Scientist: The target is the head-tail connector protein from Bacteroidales: MAAYTNLGQFQKHLEIDYLETGDEAYLQLLLDASESRIEKEINQPFTEFVDADGKLDPSLVAAILIFGGTLYANREAVAYADVKPVPFTLKFLIQPYIKYT

The starting antibody Fv, numbered sequentially along each chain, is: VH: EVQLLESGGGVVQPGGSLRLSCAASGFTVRYRFMNWVRQAPGRGLEWVSAITPFDKEIYYADSVKGRFTISRDNSKNTLYLQMNSLRAEDTAVYYCAKESPLKIPGGFNWRIAYWGQGTLVTVSS VL: DIVMTQSPLSLPVTPGEPASISCRSSQSLLSSSGYNFLDWYLQKPGQSPQLLIYLASNRFSGVPDRFSGSGSGTDFTLKISRVEAEDVGVYYCMQSLQYPDTFGQGTRLEIK

Co-folded model of the target and the binder:
Amino acid sequence: MAAYTNLGQFQKHLEIDYLETGDEAYLQLLLDASESRIEKEINQPFTEFVDADGKLDPSLVAAILIFGGTLYANREAVAYADVKPVPFTLKFLIQPYIKYT
Amino acid sequence: EVQLLESGGGVVQPGGSLRLSCAASGFTVRYRFMNWVRQAPGRGLEWVSAITPFDKEIYYADSVKGRFTISRDNSKNTLYLQMNSLRAEDTAVYYCAKESPLKIPGGFNWRIAYWGQGTLVTVSS
Amino acid sequence: DIVMTQSPLSLPVTPGEPASISCRSSQSLLSSSGYNFLDWYLQKPGQSPQLLIYLASNRFSGVPDRFSGSGSGTDFTLKISRVEAEDVGVYYCMQSLQYPDTFGQGTRLEIK
Repeated sequence: MAAYTNLGQFQKHLEIDYLETGDEAYLQLLLDASESRIEKEINQPFTEFVDADGKLDPSLVAAILIFGGTLYANREAVAYADVKPVPFTLKFLIQPYIKYT
Repeated sequence: EVQLLESGGGVVQPGGSLRLSCAASGFTVRYRFMNWVRQAPGRGLEWVSAITPFDKEIYYADSVKGRFTISRDNSKNTLYLQMNSLRAEDTAVYYCAKESPLKIPGGFNWRIAYWGQGTLVTVSS
Repeated sequence: DIVMTQSPLSLPVTPGEPASISCRSSQSLLSSSGYNFLDWYLQKPGQSPQLLIYLASNRFSGVPDRFSGSGSGTDFTLKISRVEAEDVGVYYCMQSLQYPDTFGQGTRLEIK
């Protein structure tokens, strides 16, 4: 489940003002998939990058929303297990957080 | 409730032009993949054109490329198909079709889920 | 373009009996994500097409469970376990793996 982002942030990022029935479930899956994929890409838990208020580092939040947005208008199926690798252009945003082991 | 209503069909001579409209209600056309699909009288279905959410990409069948233009007016929640240089083989009922993100095991995928009633275009001399 | 071939093109069926429609594609419809990009539509007499089955085997909302889809790669089947009078019409398979989307020729199901 997405723990560091919410549908309101995502809707604002996507510029979507109105959701028809079922859209909330779709957008939530995109957020969950994006959070999961970004956390896997950095190879360490997001908890390493939360502040005293429990808020995730803004660069990681931005990466989650941007990557989630790229999944919205994607003709391929979006599934938790089949989410595409993070695009090269997005890797600049997450590179400082990657743990190489 | 999703509704799609096509209009603008009629009789036109070869080489002529028509603009088809698809008035949409129950959803925001800007946020969806939208398609035109046609069916010649007594024949099967043929995909014509698609436009992706937020107008990012547009696709055409080879048979209409360069002659037809898909577009939408988001203030009117309406999809259009501008048809130029019409030919006899363009005679068909033209359907507007909406895609929706449909649930699949472990995910979602956009599928053509709703169709309008169609509008007839007849190209004859 | 991916060519879709349906068989049979005409299918007379006695009410209550099963029906089976085959669809074959000129190339595999299995995507890198593991889904088959094959949909089934029904066009009842005088009506526009309606979605029955998407991605080979998923029933669309409101479609009776007597309809089922199966197959993978290049060979797909739509089955109706017990045909009813309301099932009369033309059935189309469609691939959407790549543009242009393409349809089979249609199978006309009739009550005999």

All structures and effects discussed here are computed predictions, plausible but not verified by measurement.

What does heavy-chain F54I with light-chain S96G do?

Colleague: Predicted affinity decreases. Heavy-chain F54, in CDR-H2, rests against target I16 and Y72, whereas isoleucine only grazes target L14. In CDR-L3, glycine loses the backbone hydrogen bond to target R75, and heavy-chain K98 also loses its salt bridge to target E20. Either mutation could be responsible, and the starting design remains the baseline.

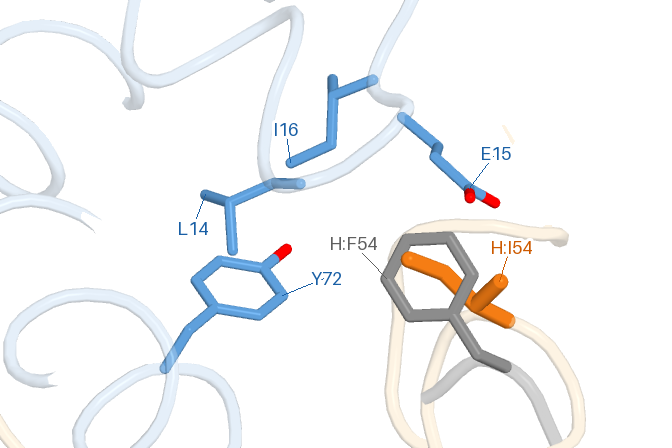
Heavy-chain F54I near target L14, I16 and Y72, with the old side chain gray, the new one orange and target residues blue. In every panel, a dashed line is a polar contact in that particular model; the description keeps to bonds found in a majority of the models.

Scientist: What about heavy-chain F27V/P101R with light-chain S96M/Y99L?

Colleague: This mutant is expected to be a much weaker binder. In the baseline, heavy-chain P101 in CDR-H3 lies against target Y26, and light-chain Y99 against target R75. Disturbing those contacts may be costly, but the mutant cannot be placed reliably enough to tell.

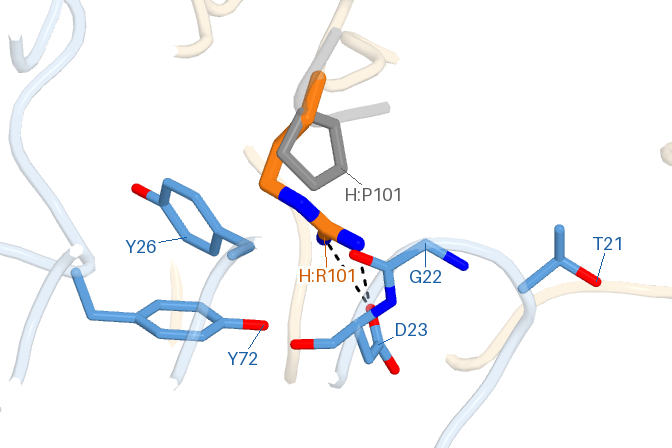
Heavy-chain P101R near target D23, Y26 and Y72.

Scientist: And heavy-chain P53R with light-chain Y99P?

Colleague: Predicted affinity falls sharply. Heavy-chain P53 normally sits against target Y72 and A73, where a long, charged arginine may not fit, while light-chain Y99P removes the ring beside target R75. No dependable structure emerges to check either idea.

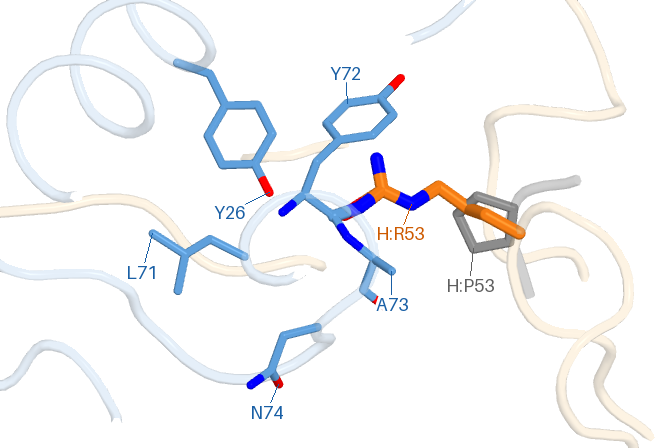
Heavy-chain P53R near target Y72, A73 and N74.

Scientist: How does heavy-chain F54L fare alone?

Colleague: It is predicted to diminish binding. Leucine gives up the packing against target I16 and Y72 and just brushes L14. Hydrophobic character alone is apparently not enough here, so the baseline stands.

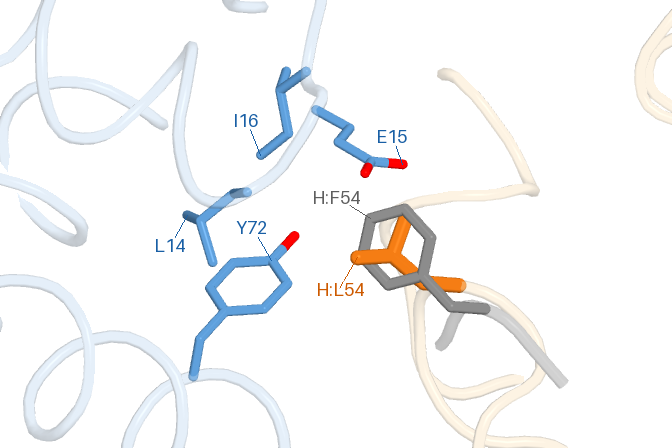
Heavy-chain F54L near target L14, I16 and Y72.

Scientist: What happens with light-chain F37Y?

Colleague: Predicted affinity increases. This CDR-L1 phenylalanine only skims target R75, E76 and A77. Tyrosine keeps the ring and adds a hydroxyl, forming a hydrogen bond to the backbone of target A77, which probably explains the gain. Light-chain S33 also gains a hydrogen bond to target D82, while heavy-chain N109 loses one to target E76. This becomes the baseline.

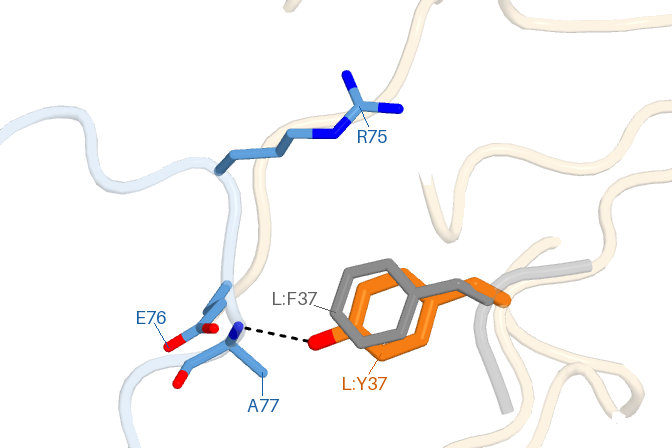
Light-chain F37Y near target R75, E76 and A77.

Scientist: And heavy-chain T52A with light-chain S96T?

Colleague: The pair is predicted to boost binding and is carried forward. Heavy-chain position 52 has no persistent target contact before or after, and light-chain T96 keeps serine's backbone hydrogen bond to target R75. Heavy-chain F27 settles against target E20, while heavy-chain F54 loosens from target Y72. These contacts do not clearly explain the gain.

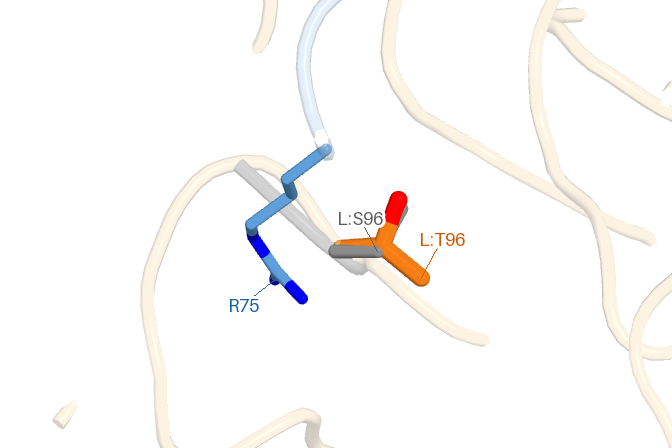
Light-chain S96T beside target R75.

Scientist: What does heavy-chain Y31H/R32Y do in CDR-H1?

Colleague: The mutant is expected to be a weaker binder. Histidine keeps most of the old tyrosine's contacts but loses the hydrogen bond to target D17's backbone. At heavy-chain position 32, salt bridges to target E20 and D23 give way to a hydrogen bond to D23. A neutral ring probably suits that acidic pair less well, though both mutations may contribute.

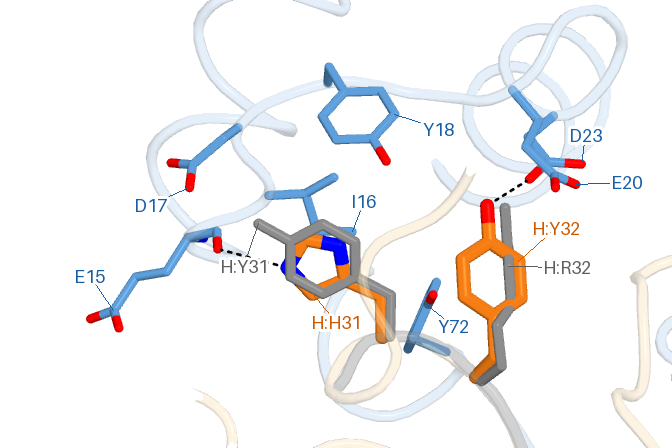
Heavy-chain Y31H/R32Y near target I16, D17, E20 and D23.

Scientist: How about heavy-chain R32L/F54Y with light-chain Y37L/Y99G?

Colleague: Predicted affinity decreases greatly. The mutations remove the charge facing target E20 and D23, the hydroxyl reaching target A77, and a tyrosine that both packs against and hydrogen-bonds to target R75. Those losses plausibly add up, but the mutant's placement is too uncertain to describe new contacts.

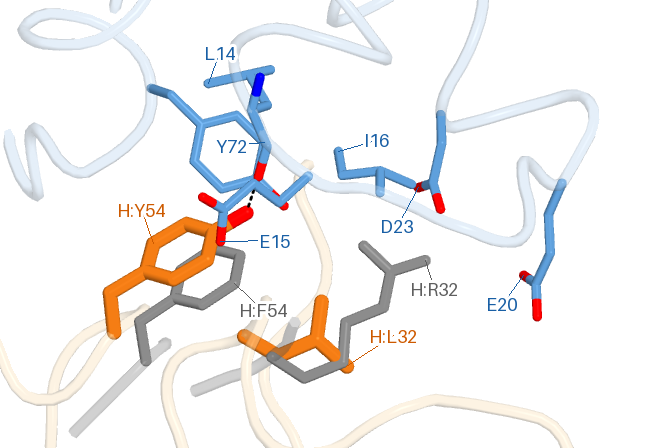
Heavy-chain R32L/F54Y near target I16, E20, D23 and Y72.

Scientist: What does heavy-chain F54I do by itself?

Colleague: It is predicted to weaken binding. Phenylalanine now makes only glancing contact with target L14, E15, I16 and Y72, and isoleucine retains just the touch on L14. Target E20 also loses its packing with heavy-chain F27 and R32 and its salt bridge with heavy-chain K98, so the cost may be partly indirect.

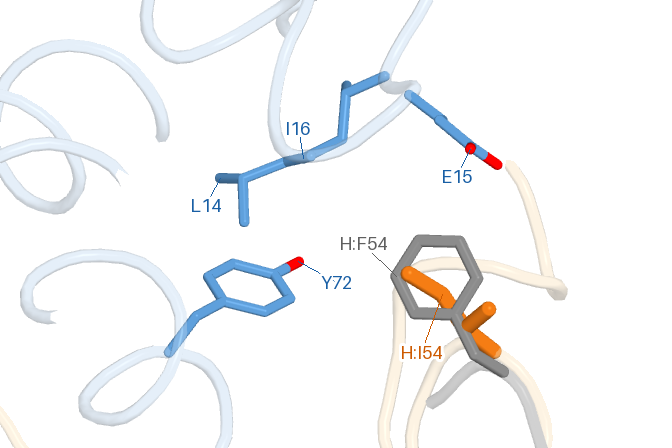
Heavy-chain F54I near target L14, E15, I16 and Y72.

Scientist: And heavy-chain T28Y/Y31S/F54R/K56R?

Colleague: Predicted affinity goes down. Where contacts were faint, heavy-chain Y28 now lies against target D17 and Y18, and the arginines hydrogen-bond to the backbone of target L14 and Y72. However, heavy-chain S31 loses the packing against target I16 and the hydrogen bonds to E15 and D17. The additions seemingly fail to compensate.

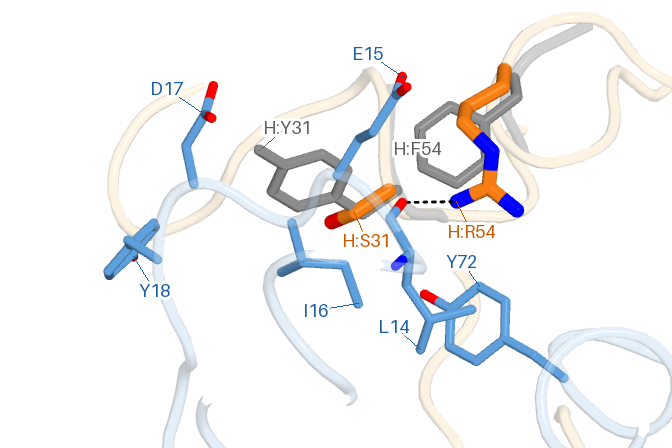
Heavy-chain Y31S/F54R near target L14, I16, D17 and Y72.

Scientist: What about heavy-chain D55N?

Colleague: Predicted affinity is essentially unchanged. Neither residue steadily touches the target from this CDR-H2 position, which may be why removing the charge matters little. Heavy-chain Y31 loses its hydrogen bond to target E15's backbone at no evident cost. The baseline keeps aspartate.

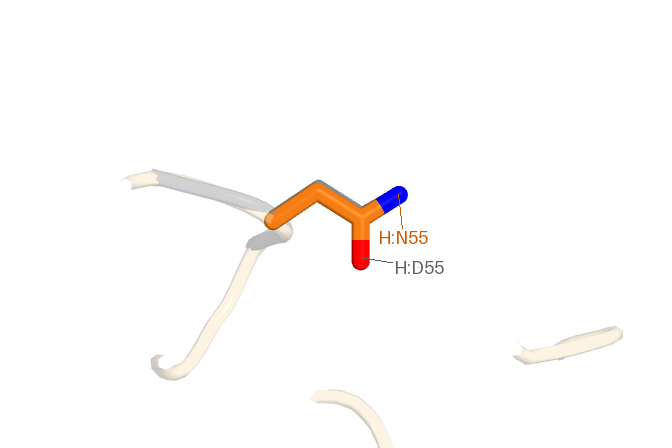
Heavy-chain D55N, with no target residue close enough to draw.

Scientist: How does heavy-chain F33G/P53R fare?

Colleague: It is expected to be a far weaker binder. The original residues together cover target Y72, A73 and N74. Glycine strips away a ring and arginine may crowd that surface, although no trustworthy arrangement is available to confirm this. Both mutants containing heavy-chain P53R fare badly, but neither isolates it.

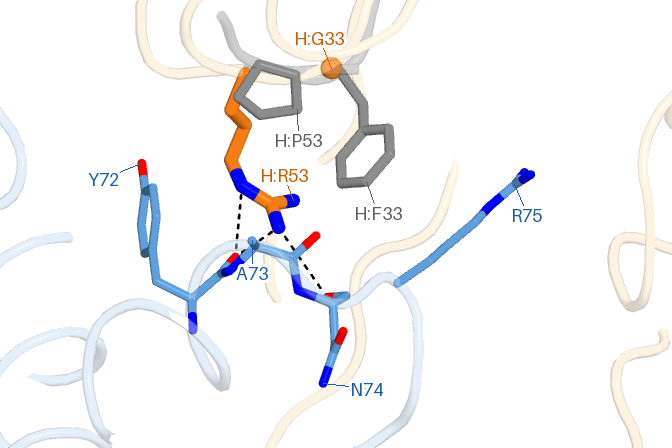
Heavy-chain F33G/P53R near target Y72, A73, N74 and R75.

Scientist: And heavy-chain Y31T/F54I/K56G/P101V?

Colleague: This mutant is expected to be a stronger binder and becomes the baseline. Threonine loses tyrosine's hydrogen bonds to target E15 and D17 but keeps the I16 packing and the backbone hydrogen bond to Y72. Isoleucine now packs against target Y72, glycine gives up only faint contacts, and valine takes proline's place against target Y26. Heavy-chain R30 also gains a salt bridge to target E15 and hydrogen bonds to the L14 and E15 backbone.

Since heavy-chain F54I alone lowers predicted affinity, context seems to matter. Smaller neighbours may let heavy-chain I54 and R30 approach the target, but no single mutation can take the credit.

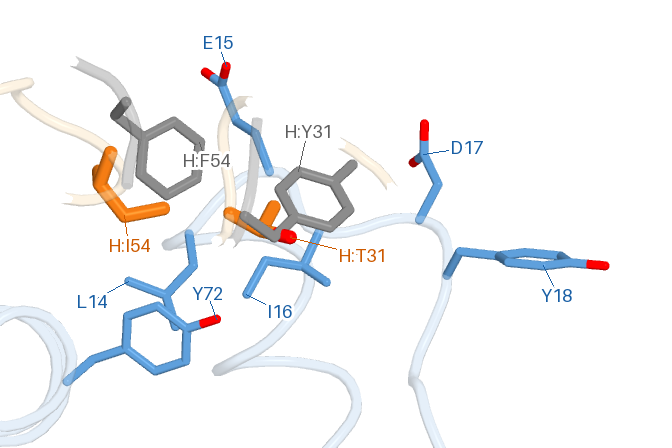
Heavy-chain Y31T/F54I near target L14, E15, I16 and Y72.

Scientist: What happens with heavy-chain R32L/F108L/N109K and light-chain T96L?

Colleague: Predicted affinity drops steeply. In the baseline's CDR-H3, F108 nestles against target A25, Y26 and L29, while N109 engages target R75 and A77. The mutant sits differently: heavy-chain L108 keeps only L29 from that target patch, heavy-chain K109 pairs with target D32, and light-chain L96 bonds to target K40 instead of R75. Heavy-chain L32 has no lasting contact. Removing several anchors together probably dislodges the antibody.

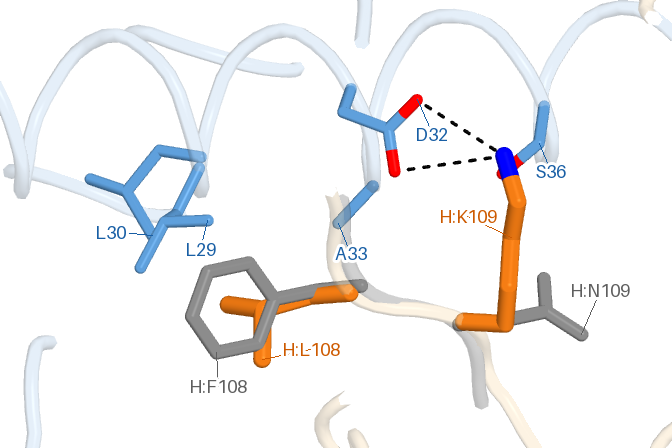
Heavy-chain F108L/N109K near target L29, D32 and S36, with the old binder laid onto the new pose.

Scientist: What about heavy-chain R32Y with light-chain T96N?

Colleague: The pair is predicted to diminish binding. Tyrosine still reaches target E20 and D23, but through hydrogen bonds instead of salt bridges. Asparagine rests against target R75 without threonine's backbone hydrogen bond. Either change could account for the decline.

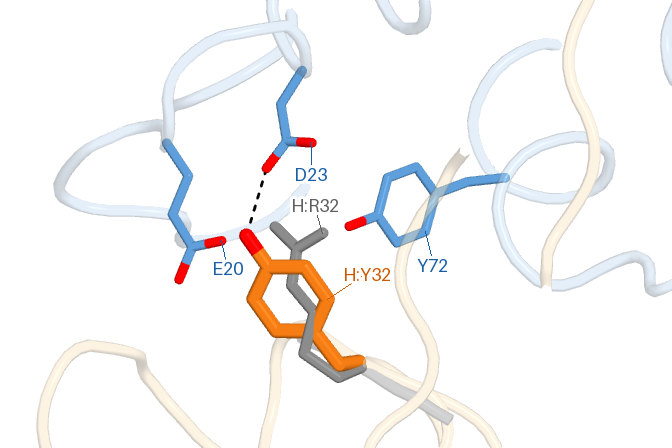
Heavy-chain R32Y near target E20, D23 and Y72.

Scientist: And heavy-chain P53I with light-chain T96G?

Colleague: A large decrease in affinity is predicted. The antibody shifts, and isoleucine merely grazes target V86, whereas proline covered Y72 and A73. The backbone hydrogen bond from light-chain position 96 moves from target R75 to K40, and heavy-chain R30 loses its salt bridge to target E15. Losing a rigid proline and adding a flexible glycine may reshape both loops.

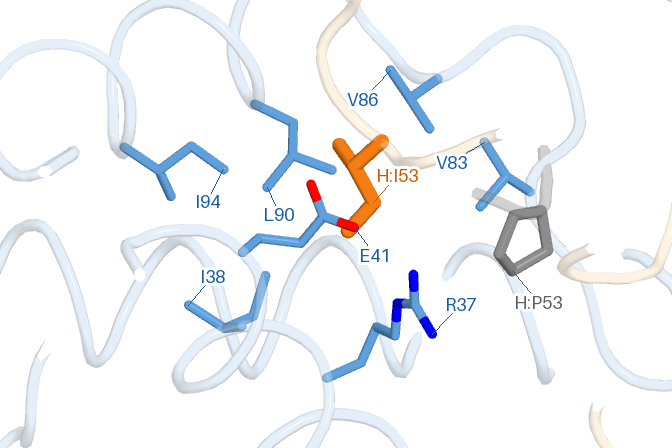
Heavy-chain P53I near target V83, V86 and L90, with the old binder laid onto the new pose.

Scientist: What does heavy-chain R32H do?

Colleague: Predicted affinity decreases. Histidine, shorter and mostly neutral, loses the salt bridges to target E20 and D23 and scarcely reaches E20. Heavy-chain W110 also loses its packing against target Y26. This isolated mutation supports the inference that the acidic pair prefers a long, positively charged partner.

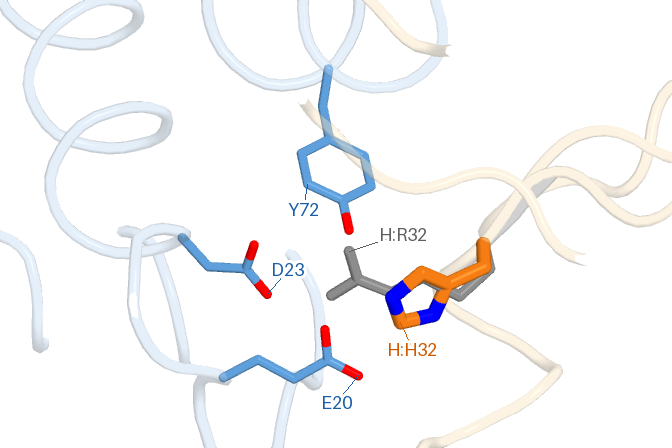
Heavy-chain R32H near target E20, D23 and Y72.

Scientist: Which design is best overall?

Colleague: The baseline carrying heavy-chain Y31T/T52A/F54I/K56G/P101V and light-chain F37Y/S96T. It is expected to be a much stronger binder than the start, and its interface is modelled with confidence.

Its sequence is: VH: EVQLLESGGGVVQPGGSLRLSCAASGFTVRTRFMNWVRQAPGRGLEWVSAIAPIDGEIYYADSVKGRFTISRDNSKNTLYLQMNSLRAEDTAVYYCAKESVLKIPGGFNWRIAYWGQGTLVTVSS VL: DIVMTQSPLSLPVTPGEPASISCRSSQSLLSSSGYNYLDWYLQKPGQSPQLLIYLASNRFSGVPDRFSGSGSGTDFTLKISRVEAEDVGVYYCMQTLQYPDTFGQGTRLEIK

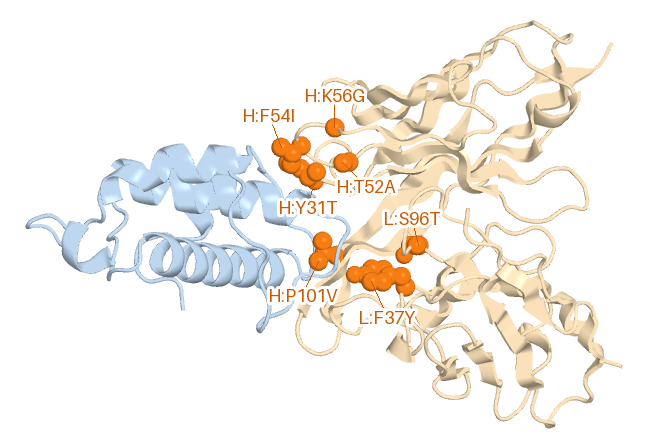
The final complex, with the target pale blue, the binder pale orange and side chains that differ from the start as orange spheres.

Scientist: So what does this target want from a binder?

Colleague: The predictions favor complementary charges: heavy-chain R32 facing target E20 and D23, heavy-chain K98 facing target E20, heavy-chain R30 facing target E15, and light-chain D101 facing target R75.

They also favor aromatic packing by heavy-chain F33, F108 and W110 around target Y26, L29, Y72 and A73, supported by compact proline at heavy-chain position 53 and proline or valine at 101. Tyrosine or threonine at heavy-chain position 31 covers target I16. Light-chain Y37, T96 and Y99 supply hydrogen bonds to the target loop bearing R75 and A77.

They disfavor neutral replacements for heavy-chain R32 and lone swaps of heavy-chain F54 to leucine or isoleucine, although isoleucine works alongside other mutations. Replacing heavy-chain P53 or light-chain Y99 also looks risky, though that evidence comes only from combined mutations.